# Tuning a nanobody against YciH

The target is the stress response translation initiation inhibitor YciH, and the binder is a 121-residue nanobody. All structures and effects on binding described here come from a model, with no laboratory measurement behind them.

Target sequence: MNHRLVYSTDHGDERRREGASAALETEARPSPDGIVRVSREKTGRRGKTVTVVRGLGGNLASIAADLRKRCGTGGTAKDGVIEIQGDHADRVVARLQEQGHQVKRSGG

Starting nanobody: QVQLVESGGRLVQTGGSLRLSCAASGDTSSIGRFGWFRQAPGKEREFVAAIPRKLDIRYYADSVAGRFTISRDNAKNTVALQMNSLKPEDTAIYYCAAWPAGASDDEDGYWGQGTQVTVSS

Residues are numbered sequentially along each chain, without an antibody numbering scheme.

In the starting complex, the nanobody's CDR2 lies across several target loops. Its Tyr59 packs against the target's Pro30, Gly34, Val36 and His101, and hydrogen-bonds to that histidine. Nearby, binder Ile57 rests on target Gly57, Gly58 and Ile63, binder Leu55 on Gln99 and His101, and binder Pro52 on Gly100.

From CDR1, Arg33 hydrogen-bonds to the backbone of target Gly100 and lies against Gln102. In CDR3, Gly102 forms a backbone hydrogen bond with target Gln97, and Asp105 touches target Lys104. Framework residue Phe47 covers the target's Pro32 to Gly34, with binder Asp62 also meeting Pro32.

Each variant is compared with its parent, the best design up to that point.

## Lys54 to Leu

Changing Lys54 to Leu in CDR2 is predicted to destabilize the complex severely. The lysine has no steady contact with the target, yet without it the model cannot place the nanobody reliably. The contacts do not explain this, though an exposed position may be a poor home for a hydrophobic side chain.

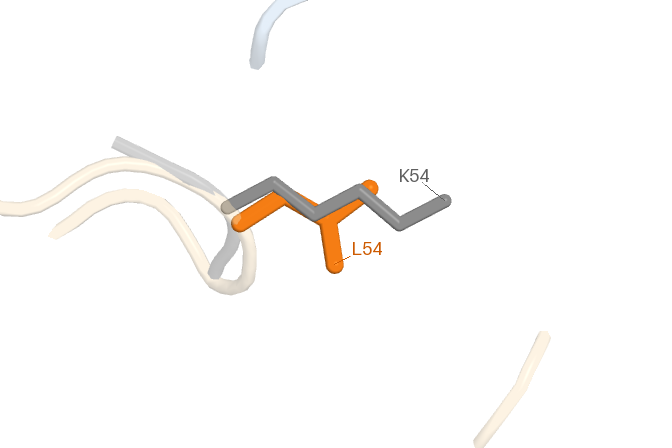
Lys54 to Leu overlaid on the parent's pose, with the old side chain gray and the new one orange; target residues, blue in these close-ups, are too distant to appear. The close-ups each come from a single predicted structure, whose polar contacts are dashed; the text goes by what most predictions agree on, which may be fewer bonds.

## Gly32 to Glu

With Gly32 changed to Glu in CDR1, the modelled interaction gets much weaker. The glycine only grazes target Gln99 and Gly100, and the variant has no dependable pose. A long, acidic side chain may fit badly so near the target's Glu98.

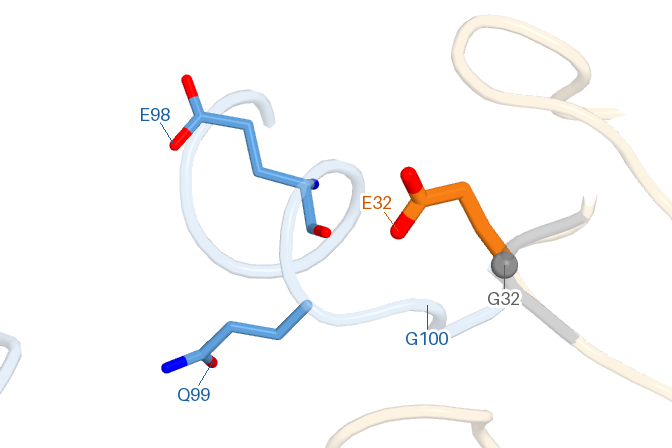
Gly32 to Glu overlaid on the parent's pose, beside target Glu98, Gln99 and Gly100.

## Ile57 to Leu

The CDR2 change Ile57 to Leu makes the modelled interface deteriorate sharply. Isoleucine packs on target Gly57, Gly58 and Ile63, whereas leucine leaves the placement uncertain. The two are equal in size but branch at different carbons, which suggests that shape matters here.

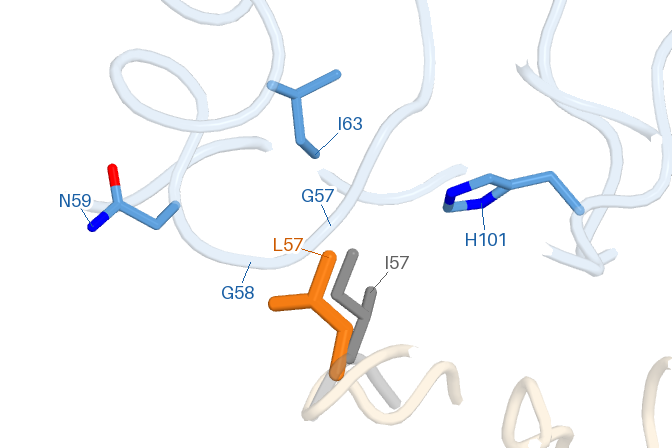
Ile57 to Leu overlaid on the parent's pose, with target Gly57, Gly58, Ile63 and His101.

## Arg58 to Thr

Arg58 to Thr, also in CDR2, leaves predicted binding about the same. Either residue just brushes target Pro30, although the pose shifts. The long, charged side chain appears to contribute little, and the parent is retained.

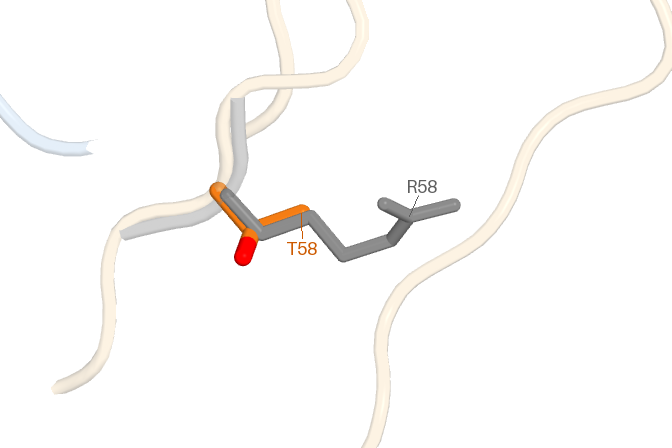
Arg58 to Thr, with no target residue near enough to show.

## Ala103 to Met

The variant with Ala103 to Met in CDR3 is predicted to bind far more weakly. Alanine sits at the fringe of target Gln97, and methionine yields no convincing complex. So light a contact explains little, but the extra bulk could disturb the CDR3 loop.

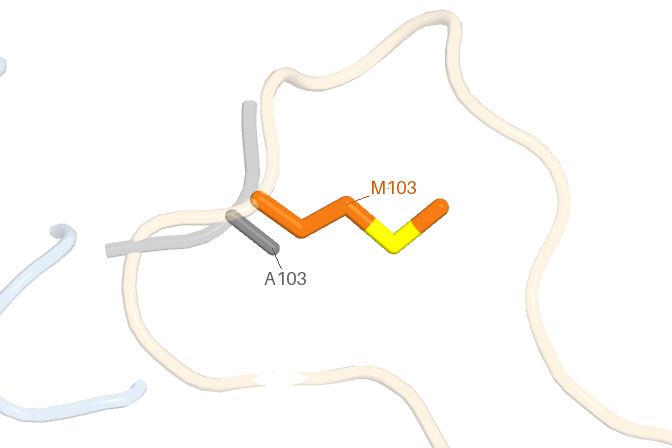
Ala103 to Met, with no target residue in range.

## Gly102 to Asn

Next door, Gly102 to Asn greatly weakens the modelled interaction. The glycine makes a backbone hydrogen bond with target Gln97, while the variant lacks a trustworthy pose. Glycine permits close approach and unusual backbone angles, and CDR3 may need one or both.

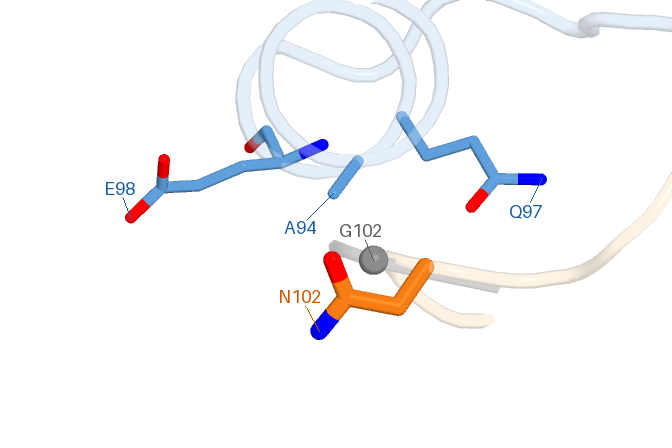
Gly102 to Asn near target Ala94, Gln97 and Glu98.

## Tyr59 to Phe

Tyr59 to Phe in CDR2 is predicted to be strongly destabilizing. Phenylalanine keeps the ring that packs on target Pro30, Gly34, Val36 and His101, yet the model no longer settles on a complex. Only the hydroxyl is removed, so its hydrogen bond to target His101 is probably important.

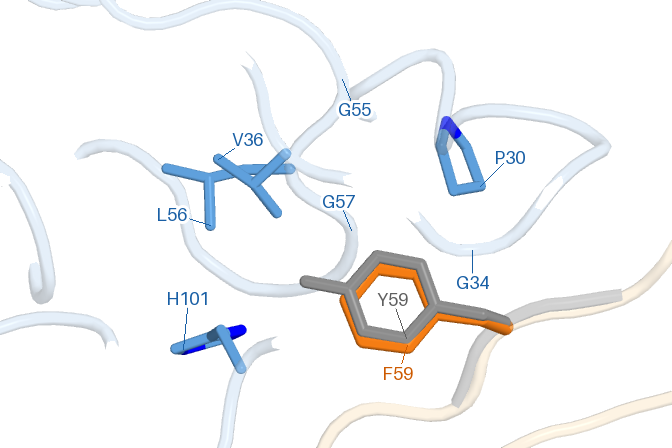
Tyr59 to Phe overlaid on the parent's pose, among target Pro30, Gly34, Val36, Gly57 and His101.

## Gly32 to His and Ser104 to His

Combining Gly32 to His in CDR1 with Ser104 to His in CDR3 makes the modelled interface much worse. The original residues lightly touch the target, glycine at Gln99 and Gly100 and serine at Gln97. With both rings added, no clear pose emerges. Crowding is plausible, but neither change can be blamed individually.

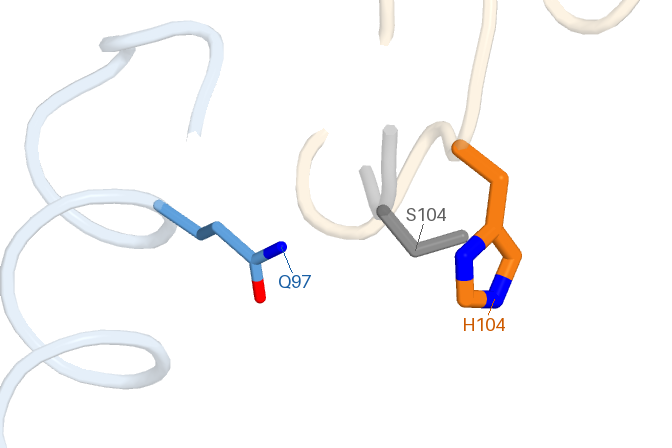
Ser104 to His overlaid on the parent's pose, next to target Gln97.

## Arg58 to Thr and Tyr59 to Val

When Arg58 to Thr is paired with Tyr59 to Val, predicted binding falls steeply. The arginine's slight contact with target Pro30 and the tyrosine's broad one give way to an unreliable placement. Since Thr58 alone is tolerated, valine is the likelier cause: it offers neither the ring nor the hydrogen bond to target His101.

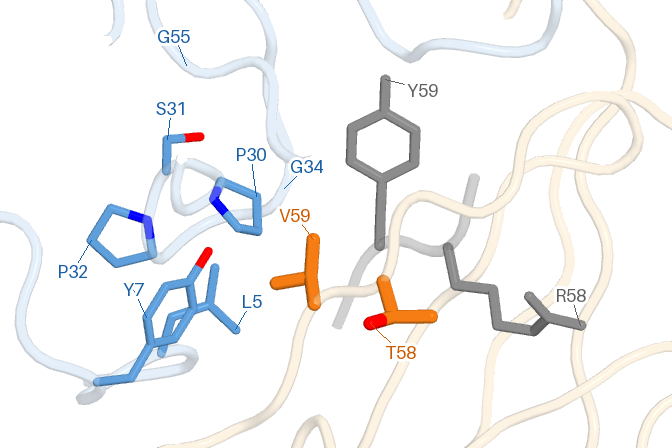
Arg58 to Thr and Tyr59 to Val, with target residues including Pro30, Pro32, Gly34 and Gly55.

## Arg33 to Leu

Replacing Arg33 with Leu in CDR1 leaves the modelled interaction far weaker. Arginine bonds to the backbone of target Gly100 and packs on Gly100 and Gln102. Leucine is shorter and has no side-chain hydrogen-bond donor, which may be why the variant finds no well-defined position.

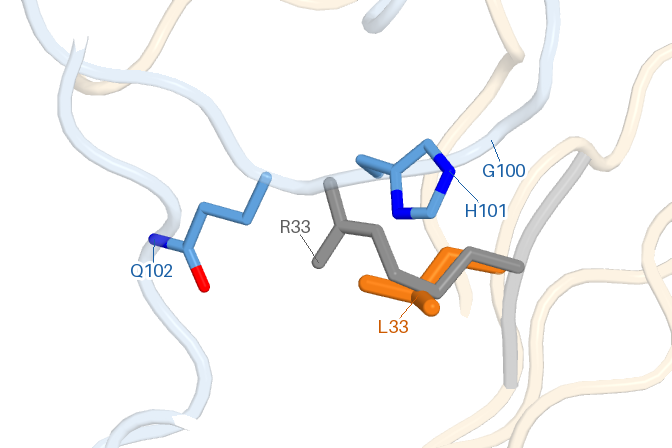
Arg33 to Leu overlaid on the parent's pose, facing target Gly100, His101 and Gln102.

## Gly32 to Ala

With Gly32 to Ala in CDR1, the modelled interface improves, and this variant becomes the parent. Alanine only skims target Gly100, but the pose shifts and CDR3 changes partners. Binder Gly102 loses its bond to target Gln97, and binder Asp105 leaves target Lys104. In exchange, binder Ser104 makes a backbone hydrogen bond with target Gln102, and binder Asp106 also bonds to that glutamine.

The benefit therefore seems indirect. A methyl group may steady CDR1 while fitting where glutamate does not.

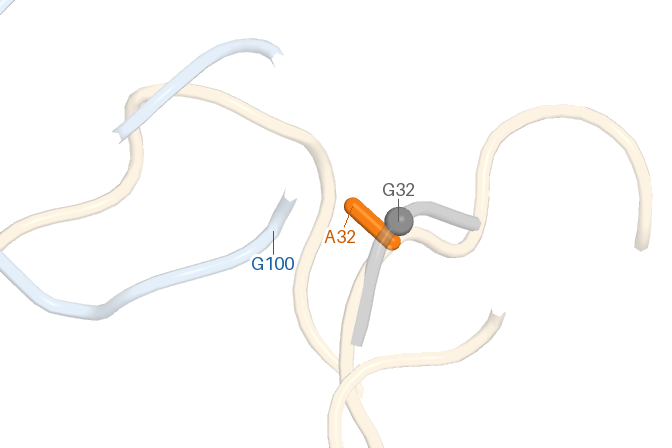
Gly32 to Ala beside target Gly100.

## Gly102 to Val

On the new parent, Gly102 to Val is predicted to destabilize the complex heavily. The glycine now makes only glancing contact with target Gln97, but valine still leaves the pose in doubt. Together with the asparagine result, this suggests that CDR3 needs glycine's small size or flexibility even without the earlier hydrogen bond.

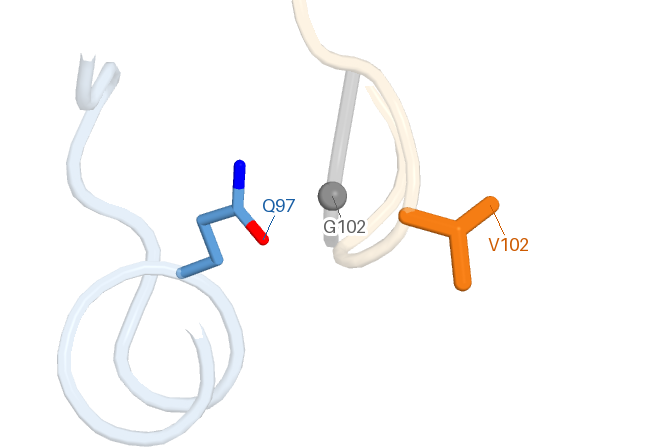
Gly102 to Val overlaid on the parent's pose, near target Gln97.

## Arg58 to Lys

Arg58 to Lys has no appreciable effect on the modelled interaction. Lysine preserves both the positive charge and the faint contact with target Pro30, as might be expected at the edge of an interface. The parent keeps its arginine.

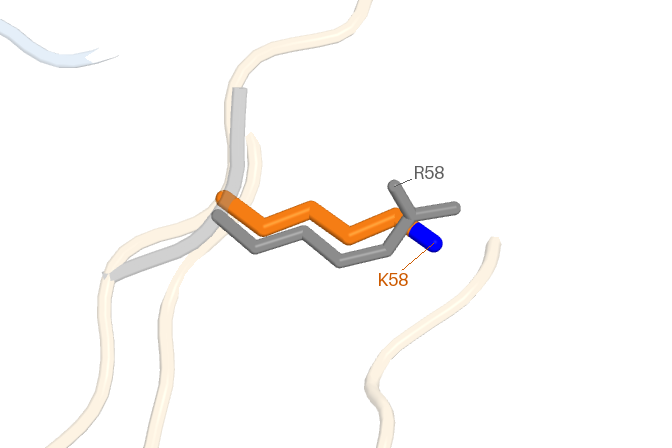
Arg58 to Lys, with no target residue close enough to draw.

## Leu55 to Asn

The variant carrying Leu55 to Asn in CDR2 is predicted to bind more tightly and is carried forward. Leucine packs on target Gln99 and His101, whereas asparagine scarcely reaches them. Meanwhile, binder Ile57 gains packing on target His101. A smaller, polar residue may suit this polar patch and let its neighbor settle closer, so giving up a contact need not be costly.

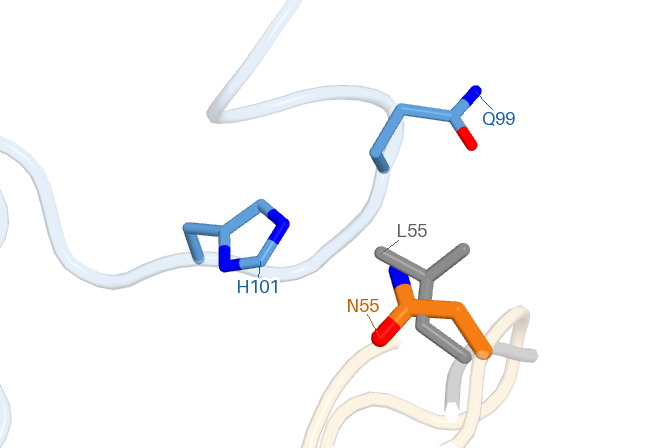
Leu55 to Asn with target Gln99 and His101.

## Pro52 to Leu and Ser104 to Thr

Pro52 to Leu in CDR2 and Ser104 to Thr in CDR3 together make the modelled interaction stronger, and both pass into the next parent. Leucine extends proline's packing on target Gly100 to include His101. Threonine keeps serine's backbone hydrogen bond with target Gln102.

Elsewhere, binder Lys54 gains a hydrogen bond to the backbone of target Glu98, and binder Tyr59 now packs on target Gly57 and bonds to its backbone. Binder Arg33 stops packing on target Gly100. CDR2 appears to seat more fully, but the credit cannot be divided between the changes.

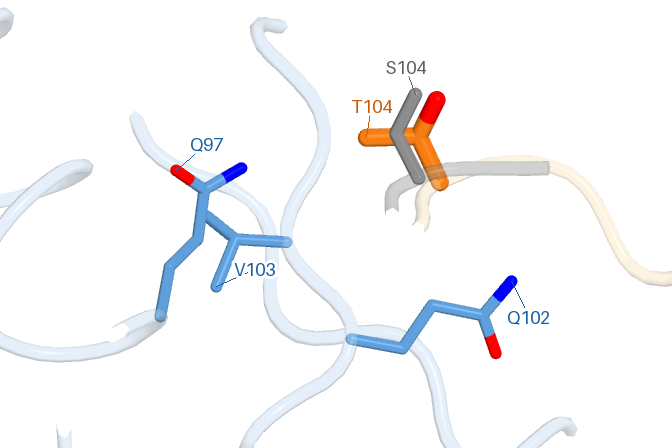
Ser104 to Thr with target Gln97, Gln102 and Val103.

## Ala101 to Pro

Predicted binding is essentially unchanged by Ala101 to Pro in CDR3. Alanine brushes target Gln97 and Glu98, and proline only Gln97. The loop seems to accept a more rigid residue without benefiting, so the change is not kept.

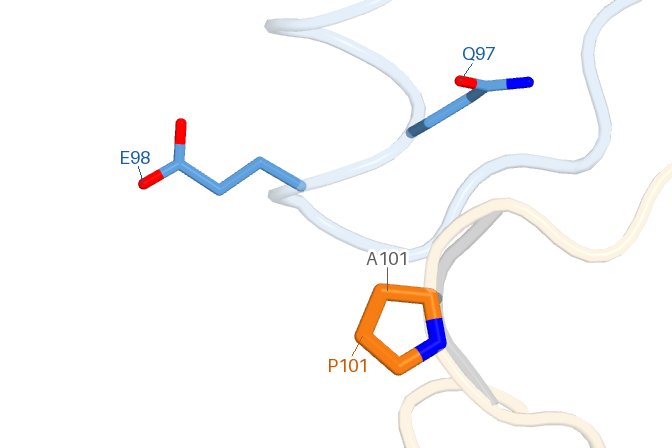
Ala101 to Pro near target Gln97 and Glu98.

## Arg33 to Leu and Leu52 to His

With Arg33 to Leu and Leu52 to His, the modelled interface deteriorates badly. In the parent, Arg33 bonds to the backbone of target Gly100 and His101 and packs on Gln102, while Leu52 covers Gly100 and His101. The variant adopts a different pose, with its Leu33 on target Asp33 and Gly34 and its His52 on Gly34.

Both positions have thus left their original target loop. Leu33 alone is harmful in the starting design and could account for this, so histidine's own effect remains unknown.

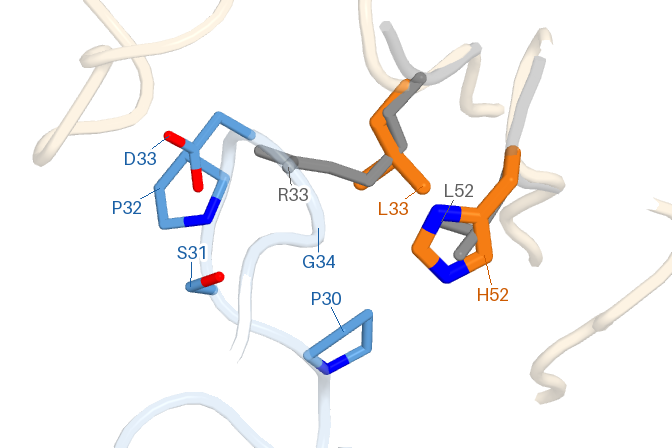
Arg33 to Leu and Leu52 to His, with the parent overlaid on the new pose, beside target Pro30 to Gly34.

## Ile57 to Val

Ile57 to Val neither strengthens nor weakens the modelled interaction noticeably, and isoleucine stays. Valine still packs on target Gly57 and Gly58 but loses His101. Unlike leucine, it shares isoleucine's branch at the beta carbon. That shape may matter more than length, although leucine was tested on an earlier parent.

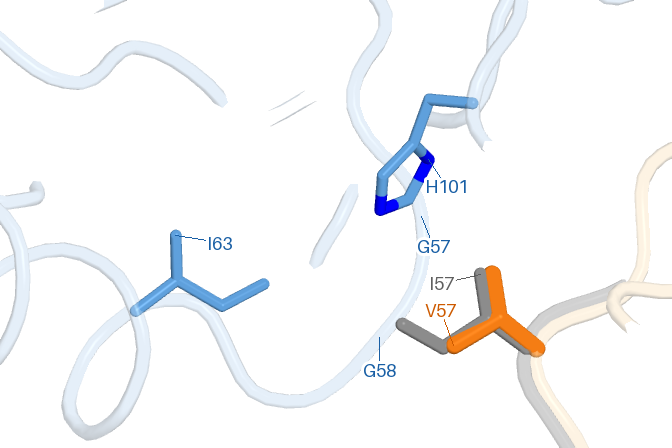
Ile57 to Val with target Gly57, Gly58, Ile63 and His101.

## Arg58 to Lys on the current parent

In this background, Arg58 to Lys again leaves predicted binding level. Neither residue has a steady target contact. Binder Lys54 picks up packing on target Gln99 without a clear benefit, and the parent stands.

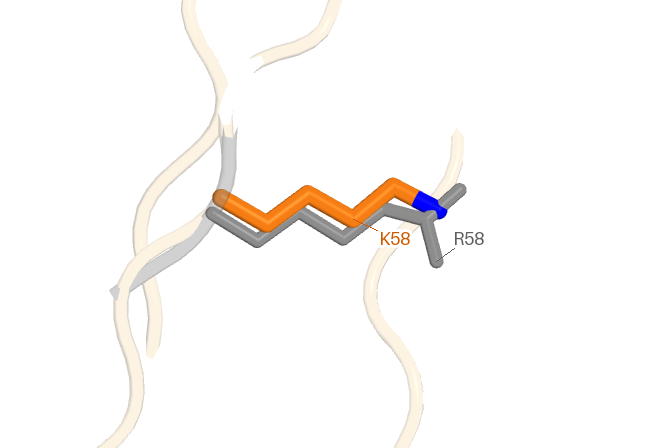
Arg58 to Lys on the current parent, with no target residue nearby.

## The resulting design

The best design carries Gly32 to Ala, Pro52 to Leu, Leu55 to Asn and Ser104 to Thr. It is predicted to bind far more tightly than the starting nanobody, and the model is confident of its interface.

Final nanobody: QVQLVESGGRLVQTGGSLRLSCAASGDTSSIARFGWFRQAPGKEREFVAAILRKNDIRYYADSVAGRFTISRDNAKNTVALQMNSLKPEDTAIYYCAAWPAGATDDEDGYWGQGTQVTVSS

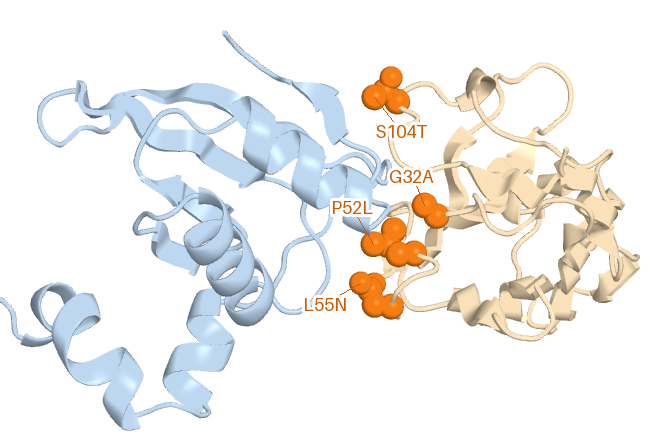
The final complex, with the target pale blue, the nanobody pale orange and the changed side chains as orange spheres.

## What the predictions favor against YciH

The predictions favor a binder that holds the target's Gly100 to Gln102 loop through both hydrogen bonds and packing. Binder Arg33 supplies a long donor to the loop's backbone, Leu52 lays a hydrophobic side chain over it, and Thr104 adds a backbone bond. Binder Tyr59 appears to need its hydroxyl as well as its ring, linking target His101 and Gly57 while packing toward Pro30, Gly34 and Val36.

Around this core, the models favor a beta-branched hydrophobic residue at binder position 57 and a lysine at 54 that can reach the backbone of target Glu98. Binder Phe47 and Asp62 remain on the target's Pro32 loop, though neither was varied. Small residues suit the margins of the nanobody's interface: Ala32, Asn55, Gly102 and Ala103. Its positions 58 and 101 tolerate the changes tried.

The changes to avoid in the binder are leucine at 33, 54 or 57, loss of the hydroxyl at 59, bulky side chains at 32 or 103, and replacement of Gly102.